Biochemist: How does a minibinder cover a sheet of exposed hydrophobic side chains while accommodating the charges at its edges? The target is a Rho guanine nucleotide exchange factor from Eubacteriales, possibly just one domain.

Target: MTKEVMVTIAGLQAIGEDSEDQDAIELVHIGEYYKKNGNHYILFDEMMEGMAEPVRNIIKIKDRGLEIRKRGPVAAHMIFEEGSSRQSIYQVPYGSFQVETSTTSVRVAEDEQGLEVLITYQLAVNGRHCADCDIRVFVQSREEFCLD

Starting binder: SNVLRIRVRVRSRRRGRRRVRENVRAMIRAVLARLRDLGDDVDRVVVTLEDEDGDTEEYTFPASFFLSLLPLKENGADEEALVNVYFGLFLPR

The two are predicted to dock like this:
Amino acid sequence: MTKEVMVTIAGLQAIGEDSEDQDAIELVHIGEYYKKNGNHYILFDEMMEGMAEPVRNIIKIKDRGLEIRKRGPVAAHMIFEEGSSRQSIYQVPYGSFQVETSTTSVRVAEDEQGLEVLITYQLAVNGRHCADCDIRVFVQSREEFCLD
Amino acid sequence: SNVLRIRVRVRSRRRGRRRVRENVRAMIRAVLARLRDLGDDVDRVVVTLEDEDGDTEEYTFPASFFLSLLPLKENGADEEALVNVYFGLFLPR
């Protein structure tokens, strides 16, 4: 894994991407990769429509867990650990939510193609169930054609 | 167990970040307009998206998903801000 990486986050089920067409929306980011003490760290900026500043993301990947920390106009610390429920405050410019992720499965695989994480979880907002979610995070070396 | 059923006309259900955002905006607008009048009596929202070709898709959401957006709107969030929350936090099926 090189320091510069591509980060693909898939499994956001938005309107217009239904089961008959099978494709989830993929969010692709350019980021930086670090490995420390067996944990994977990915840093990337997220530009959101209508915001003047980026949301800065840190993803930490463990054997059976994933954490996302957001800082900027959106602030959050979402924790996905297999078999546990975790709560955090999701802050946006116009308010905040108490979010809860009840994670049933985290699968982490690393090979020559990259690092893949599959997460199955339930999302609750302000104490009420809102969504059953599956997400895929895929991290791969940014391959550039070099003229060395 | 009350169900709100809404049909929303969209230009296209095709892929593309901009088109998907427009469809989500239309859905949020239509649903929140109806939920404000109905309040907490609604348990589920069923949205039928119909495109220009007449093709439809149906999605079911817990009403709580949309009810959590109303306080933001009252605090001044425009539709784009609500769409950002949808993609940033809510991943309905």

Structural biologist: It has to match shape as well as polarity. All structures and outcomes here are computational predictions, not measurements.

Biochemist: What happens with binder edits Arg21 to Ala, Leu72 to Phe and Ala77 to Val?

Structural biologist: The modelled interface deteriorates sharply, leaving no reliable pose. Originally, Arg21 meets target Glu49, Leu72 covers target Val92, Tyr94, Gly95 and Phe97, and Ala77 touches Tyr94. Larger side chains may crowd that patch.

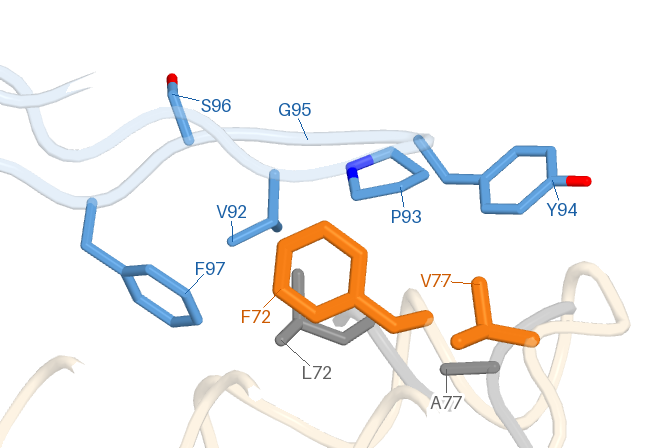
Leu72 to Phe and Ala77 to Val near target Val92, Tyr94 and Phe97, with old side chains gray, new ones orange and target residues blue. Here and below, any dashes link polar atoms that lie close in one sampled model; some don't hold up in repeat predictions, and the text doesn't count them.

Biochemist: Leu49 to Asp with Val85 to His?

Structural biologist: This mutant ranks far lower and cannot be placed confidently. The incumbent, still the starting design, has Leu49 against target Ile15 and Val85 against target Val92 and Phe97. Burying polar groups there is probably costly.

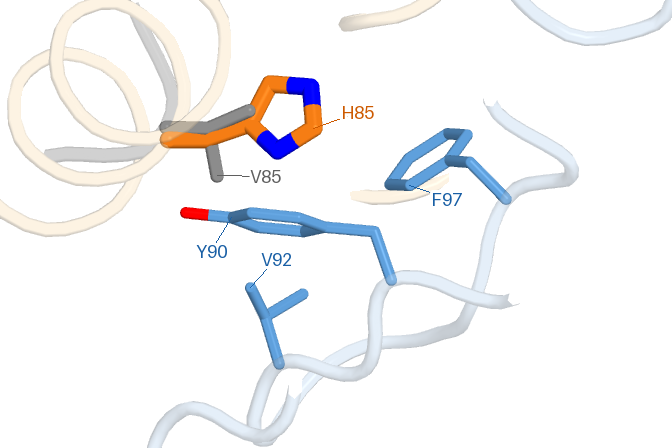
Val85 to His beside target Tyr90, Val92 and Phe97.

Biochemist: Tyr59 to Val and Leu72 to Asn?

Structural biologist: The pair is expected to hurt badly, and the pose becomes uncertain. Valine cannot make Tyr59's hydrogen bond to the backbone of target Gly16, while asparagine is polar where helix 2 had hydrophobic contacts. Either could matter.

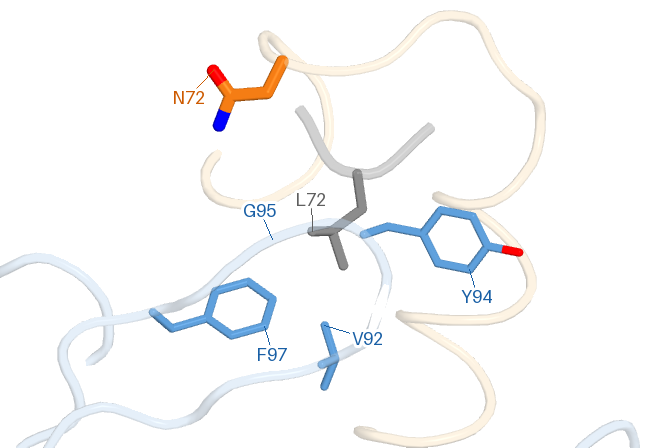
Leu72 to Asn, overlaid on the earlier pose, near target Val92, Tyr94 and Phe97.

Biochemist: In helix 1, Arg17 to Met and Arg21 to His?

Structural biologist: The ranking is essentially unchanged, so the incumbent stays. Met17 keeps target Leu27 and adds Ile25, while His21 lets go of target Glu49. These may offset each other, or both matter little.

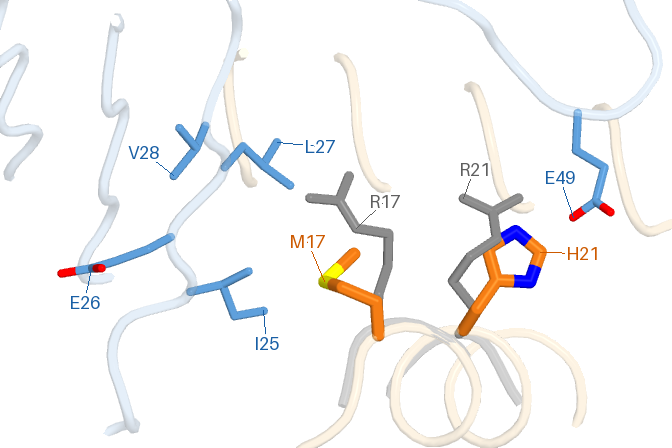
Arg17 to Met and Arg21 to His near target Ile25, Leu27 and Glu49.

Biochemist: Asn84 to Leu with Val85 to Ala?

Structural biologist: The mutant ranks much lower, with no dependable pose. In helix 3, Asn84 touches target Met48 and hydrogen-bonds to Glu49's backbone. Leucine's side chain cannot hydrogen-bond, and alanine may leave a gap beside target Phe97.

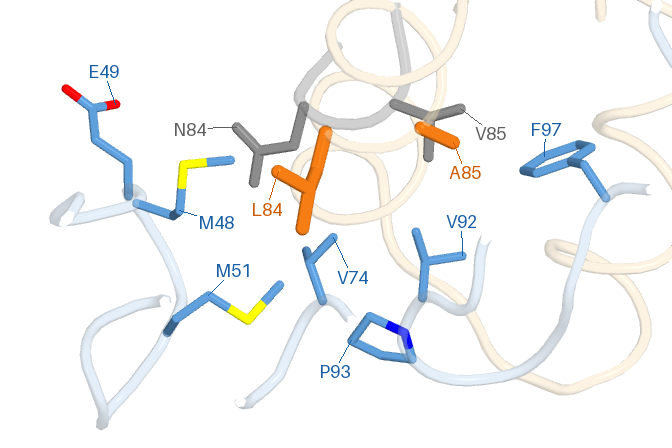
Asn84 to Leu and Val85 to Ala near target Met48, Glu49, Val92 and Phe97.

Biochemist: Ala81 to Val and Leu89 to Ala?

Structural biologist: The modelled interface deteriorates severely, and placement is unreliable. Ala81 rests against target Tyr94, and Leu89 against target Tyr90. Crowding the first or hollowing out the second could be responsible.

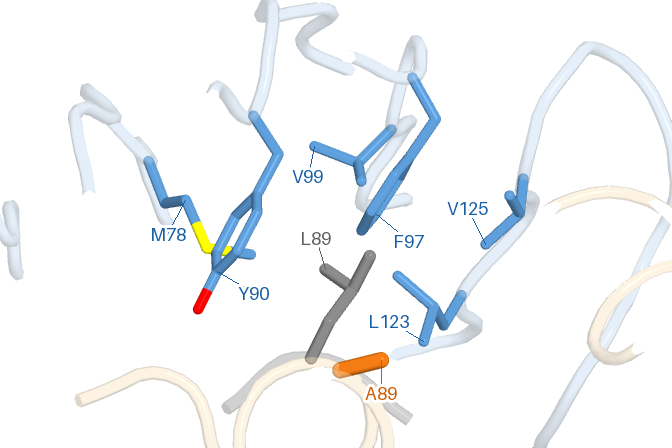
Leu89 to Ala among target Met78, Tyr90, Phe97 and Leu123.

Biochemist: Val85 to Phe and Leu91 to Met?

Structural biologist: This ranks lower. Phe85 keeps target Phe97 but trades Val92 for Tyr90, and Met91 reaches target Ile25 where leucine only grazed the surface. The binder shifts and loses contacts with target Ile15, perhaps displaced by the ring.

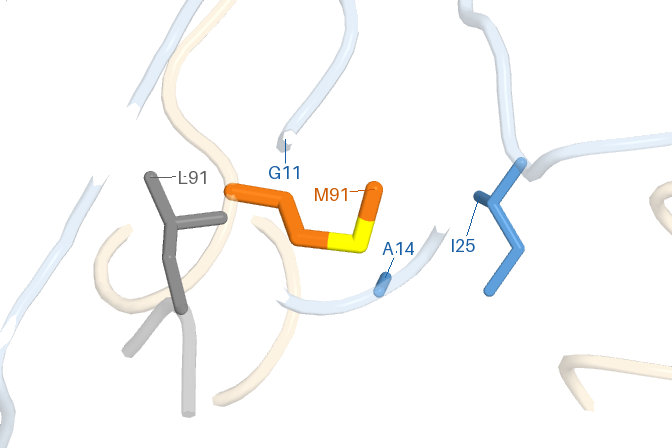
Leu91 to Met near target Gly11, Ala14 and Ile25, with the old binder overlaid on the new pose.

Biochemist: Asn84 to Arg and Arg93 to Val?

Structural biologist: The ranking holds about level, and the incumbent remains. Arg84 keeps the backbone hydrogen bond but loses target Met48. At the tail, where Arg93 had no stable partner, valine meets target Ile9, Phe44, Ile59 and Ile68. Extra contacts need not bring a net gain.

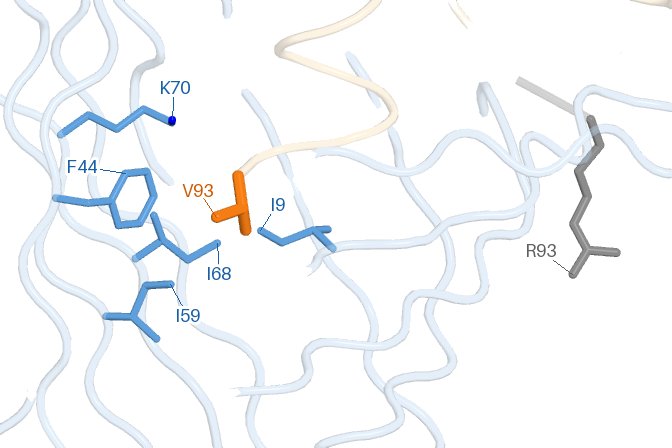
Arg93 to Val near target Ile9, Phe44, Ile59 and Ile68, with the old binder overlaid on the new pose.

Biochemist: Val20 to Ser, Arg21 to Met and Leu72 to Tyr?

Structural biologist: Together they are expected to hurt greatly, and no convincing pose emerges. Serine removes hydrophobic bulk facing target Ile25, methionine removes the charge near target Glu49, and tyrosine enlarges position 72.

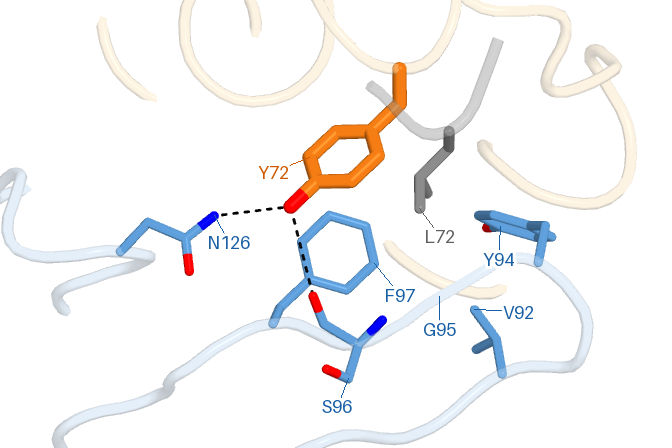
Leu72 to Tyr near target Val92, Tyr94 and Phe97.

Biochemist: And Leu72 to Tyr with Pro92 to Glu?

Structural biologist: The modelled interface deteriorates, though less drastically. Tyr72 keeps target Tyr94, Gly95 and Phe97 but loses Val92. Binder Glu92 just brushes target Gly11, where proline had no steady partner. So tyrosine alone probably doesn't explain the previous collapse.

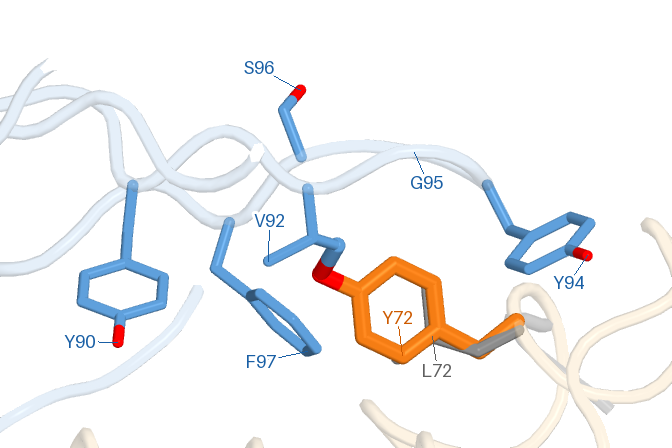
Leu72 to Tyr beside target Val92, Tyr94, Gly95 and Phe97.

Biochemist: Gly76 to Ile, Leu91 to Val and Arg93 to Lys?

Structural biologist: That mutant ranks far lower, without a trustworthy pose. The original residues make little contact, so contacts don't explain it. The loop at 76 may need glycine's backbone freedom.

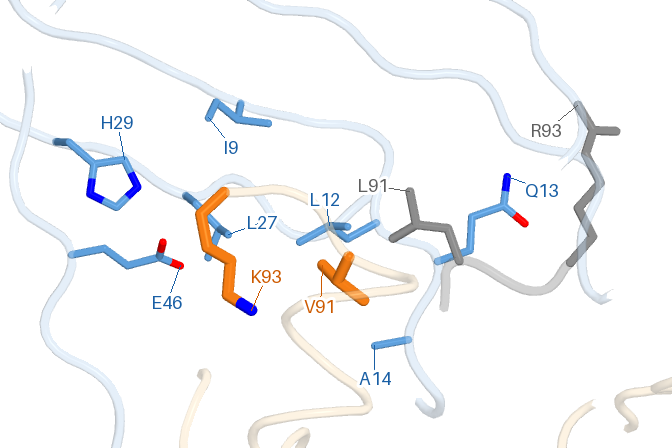
Leu91 to Val and Arg93 to Lys, overlaid on the earlier pose, near target Ile9, Gln13 and Leu27.

Biochemist: Arg13 to Val and Arg93 to Leu?

Structural biologist: The modelled interface improves, and this becomes the incumbent. Val13 gives up arginine's glancing contacts. Leu93 settles against target Ile9, Leu66, Ile68 and Ile135, and binder Leu91 gains target Leu27. Anchoring the tail plausibly helps, though neither edit is isolated.

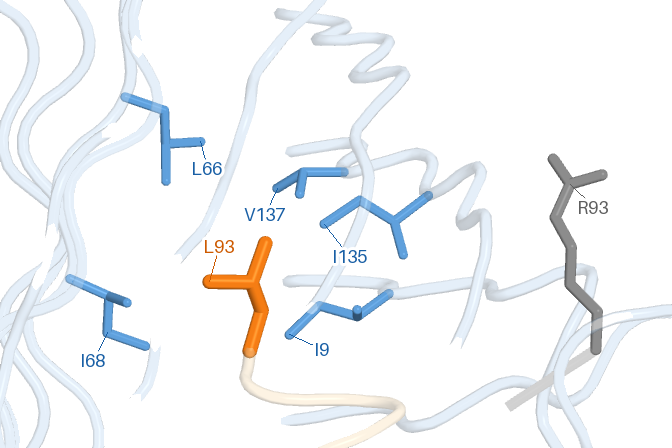
Arg93 to Leu near target Ile9, Leu66, Ile68 and Ile135, with the old binder overlaid on the new pose.

Biochemist: Thr60 to His and Gly76 to Trp?

Structural biologist: The mutant ranks far below the new incumbent. His60 loses a faint touch on target Glu17. Trp76 expands glycine's slight contact to cover target Val92, Pro93 and Tyr94, but binder Leu72 loses Tyr94, and Val24 and Tyr59 lose target Ile15. The ring may disturb existing packing.

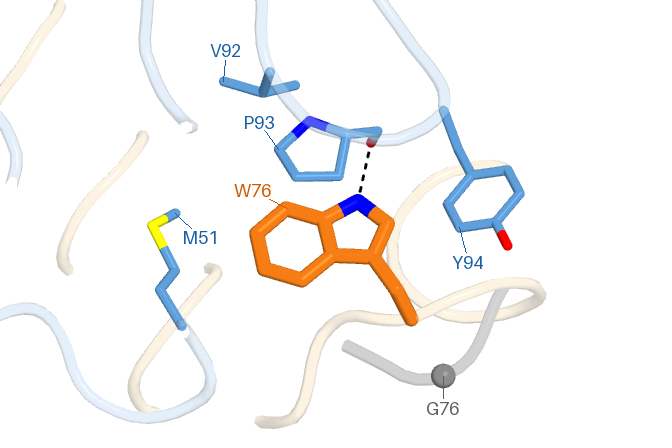
Gly76 to Trp near target Val92, Pro93 and Tyr94, with the old binder overlaid on the new pose.

Biochemist: Val24 to Leu and Ser68 to Gly?

Structural biologist: These are expected to hurt. Leu24 loses valine's contact with target Ile15. Gly68 only skims target Phe97, which serine packed against, and binder Leu69 loses it too. Thinner hydrophobic coverage may be the cost.

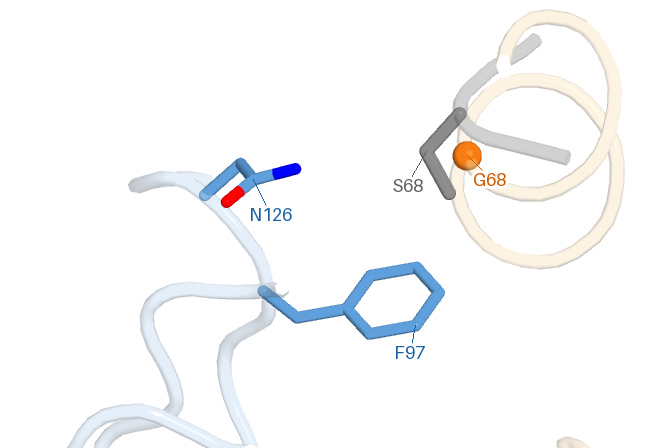
Ser68 to Gly near target Phe97 and Asn126.

Biochemist: Arg17 to Tyr, Ser68 to Gly and Leu91 to Tyr?

Structural biologist: This ranks higher, and all three edits carry forward. Tyr17 adds target Ile25 to Leu27, while Tyr91 keeps Ile25 and exchanges Leu27 for Gly11 and Gln13. Broad rings plausibly suit these exposed strands. Gly68 again only skims target Phe97, so it may simply be tolerated.

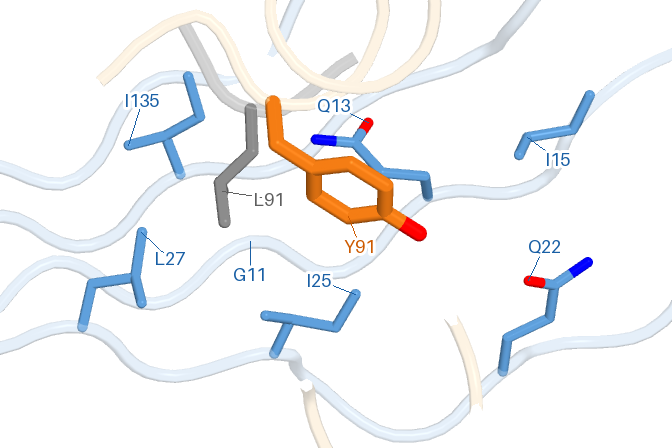
Leu91 to Tyr near target Gly11, Gln13, Ile25 and Leu27.

Biochemist: Leu69 to Glu and Phe90 to Met?

Structural biologist: The modelled interface deteriorates markedly. Glu69 swaps packing against target Phe97 for hydrogen bonds to Ser96. Met90 keeps target Leu123 and Ala131 but loses Ile15, Cys130 and a backbone hydrogen bond to Gln13. The pose shifts, and new salt bridges to target Glu49 apparently cannot compensate.

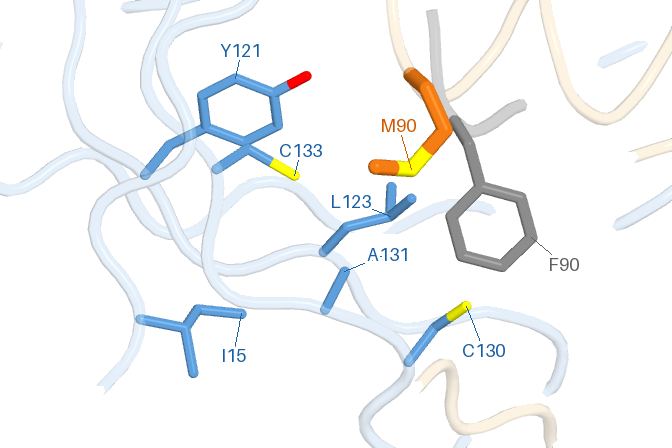
Phe90 to Met among target Ile15, Leu123, Cys130 and Ala131.

Biochemist: Pro62 to Tyr and Leu93 to Tyr?

Structural biologist: The ranking falls steeply. Tyr62 keeps target Cys130 but trades Arg128 for His129, while Tyr93 trades target Ile135 for Phe44 and Ile59. Salt bridges from binder Asp43 and Arg44 to target Arg128 and Glu17 disappear, perhaps because the added bulk disturbs the fit.

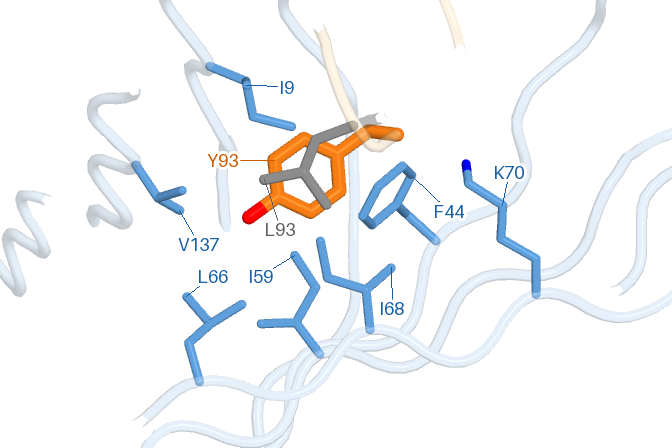
Leu93 to Tyr near target Ile9, Phe44, Ile59 and Ile68.

Biochemist: Phe87 to Met and Leu93 to Gln?

Structural biologist: The pair is expected to help, giving a new incumbent. Met87 loosens phenylalanine's contact with target Ile25. Gln93 leaves the isoleucine cluster for target Leu27 and Glu46, a mixed surface that may suit an amide. Binder Tyr59 and Tyr86 gain packing and a hydrogen bond, respectively, with target Gln13, so the benefit could be indirect.

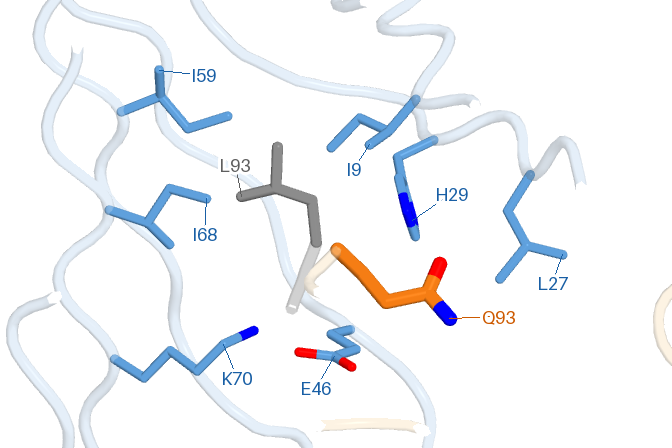
Leu93 to Gln near target Ile9, Leu27, Glu46 and Ile68.

Biochemist: Which design ranks best overall?

Structural biologist: That one, far above the start, with a confidently predicted interface. It carries Val13, Tyr17, Gly68, Met87, Tyr91 and Gln93.

Final binder: SNVLRIRVRVRSVRRGYRRVRENVRAMIRAVLARLRDLGDDVDRVVVTLEDEDGDTEEYTFPASFFLGLLPLKENGADEEALVNVYMGLFYPQ

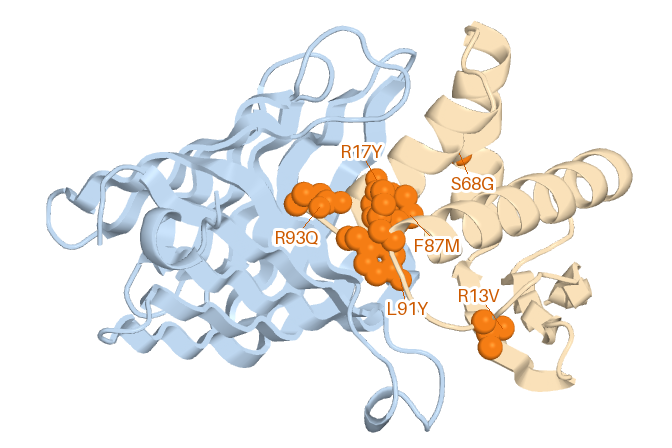
The final complex, with the target pale blue, the binder pale orange and side chains differing from the start as orange spheres.

Biochemist: What does this target want from a binder?

Structural biologist: Bearing in mind that every edit came with others, the predictions favor a closely fitted hydrophobic core. Binder Leu69, Leu72, Val85 and Leu89 supply aliphatic side chains to target Tyr90, Val92, Tyr94 and Phe97, and Phe90 supplies a ring near target Leu123. Binder Tyr17, Tyr59 and Tyr91 cover the surface around target Gln13, Ile15, Ile25 and Leu27. At the rim, they favor a hydrogen bond from binder position 84 to target Glu49's backbone and the salt bridge from binder Asp43 to target Arg128.

Binder position 93 is more permissive, with leucine and glutamine each appearing in a higher-ranking mutant. The predictions argue against polar or shrunken side chains in the core, and against extra bulk at binder positions 62, 72, 76 and 85, even when it makes new contacts.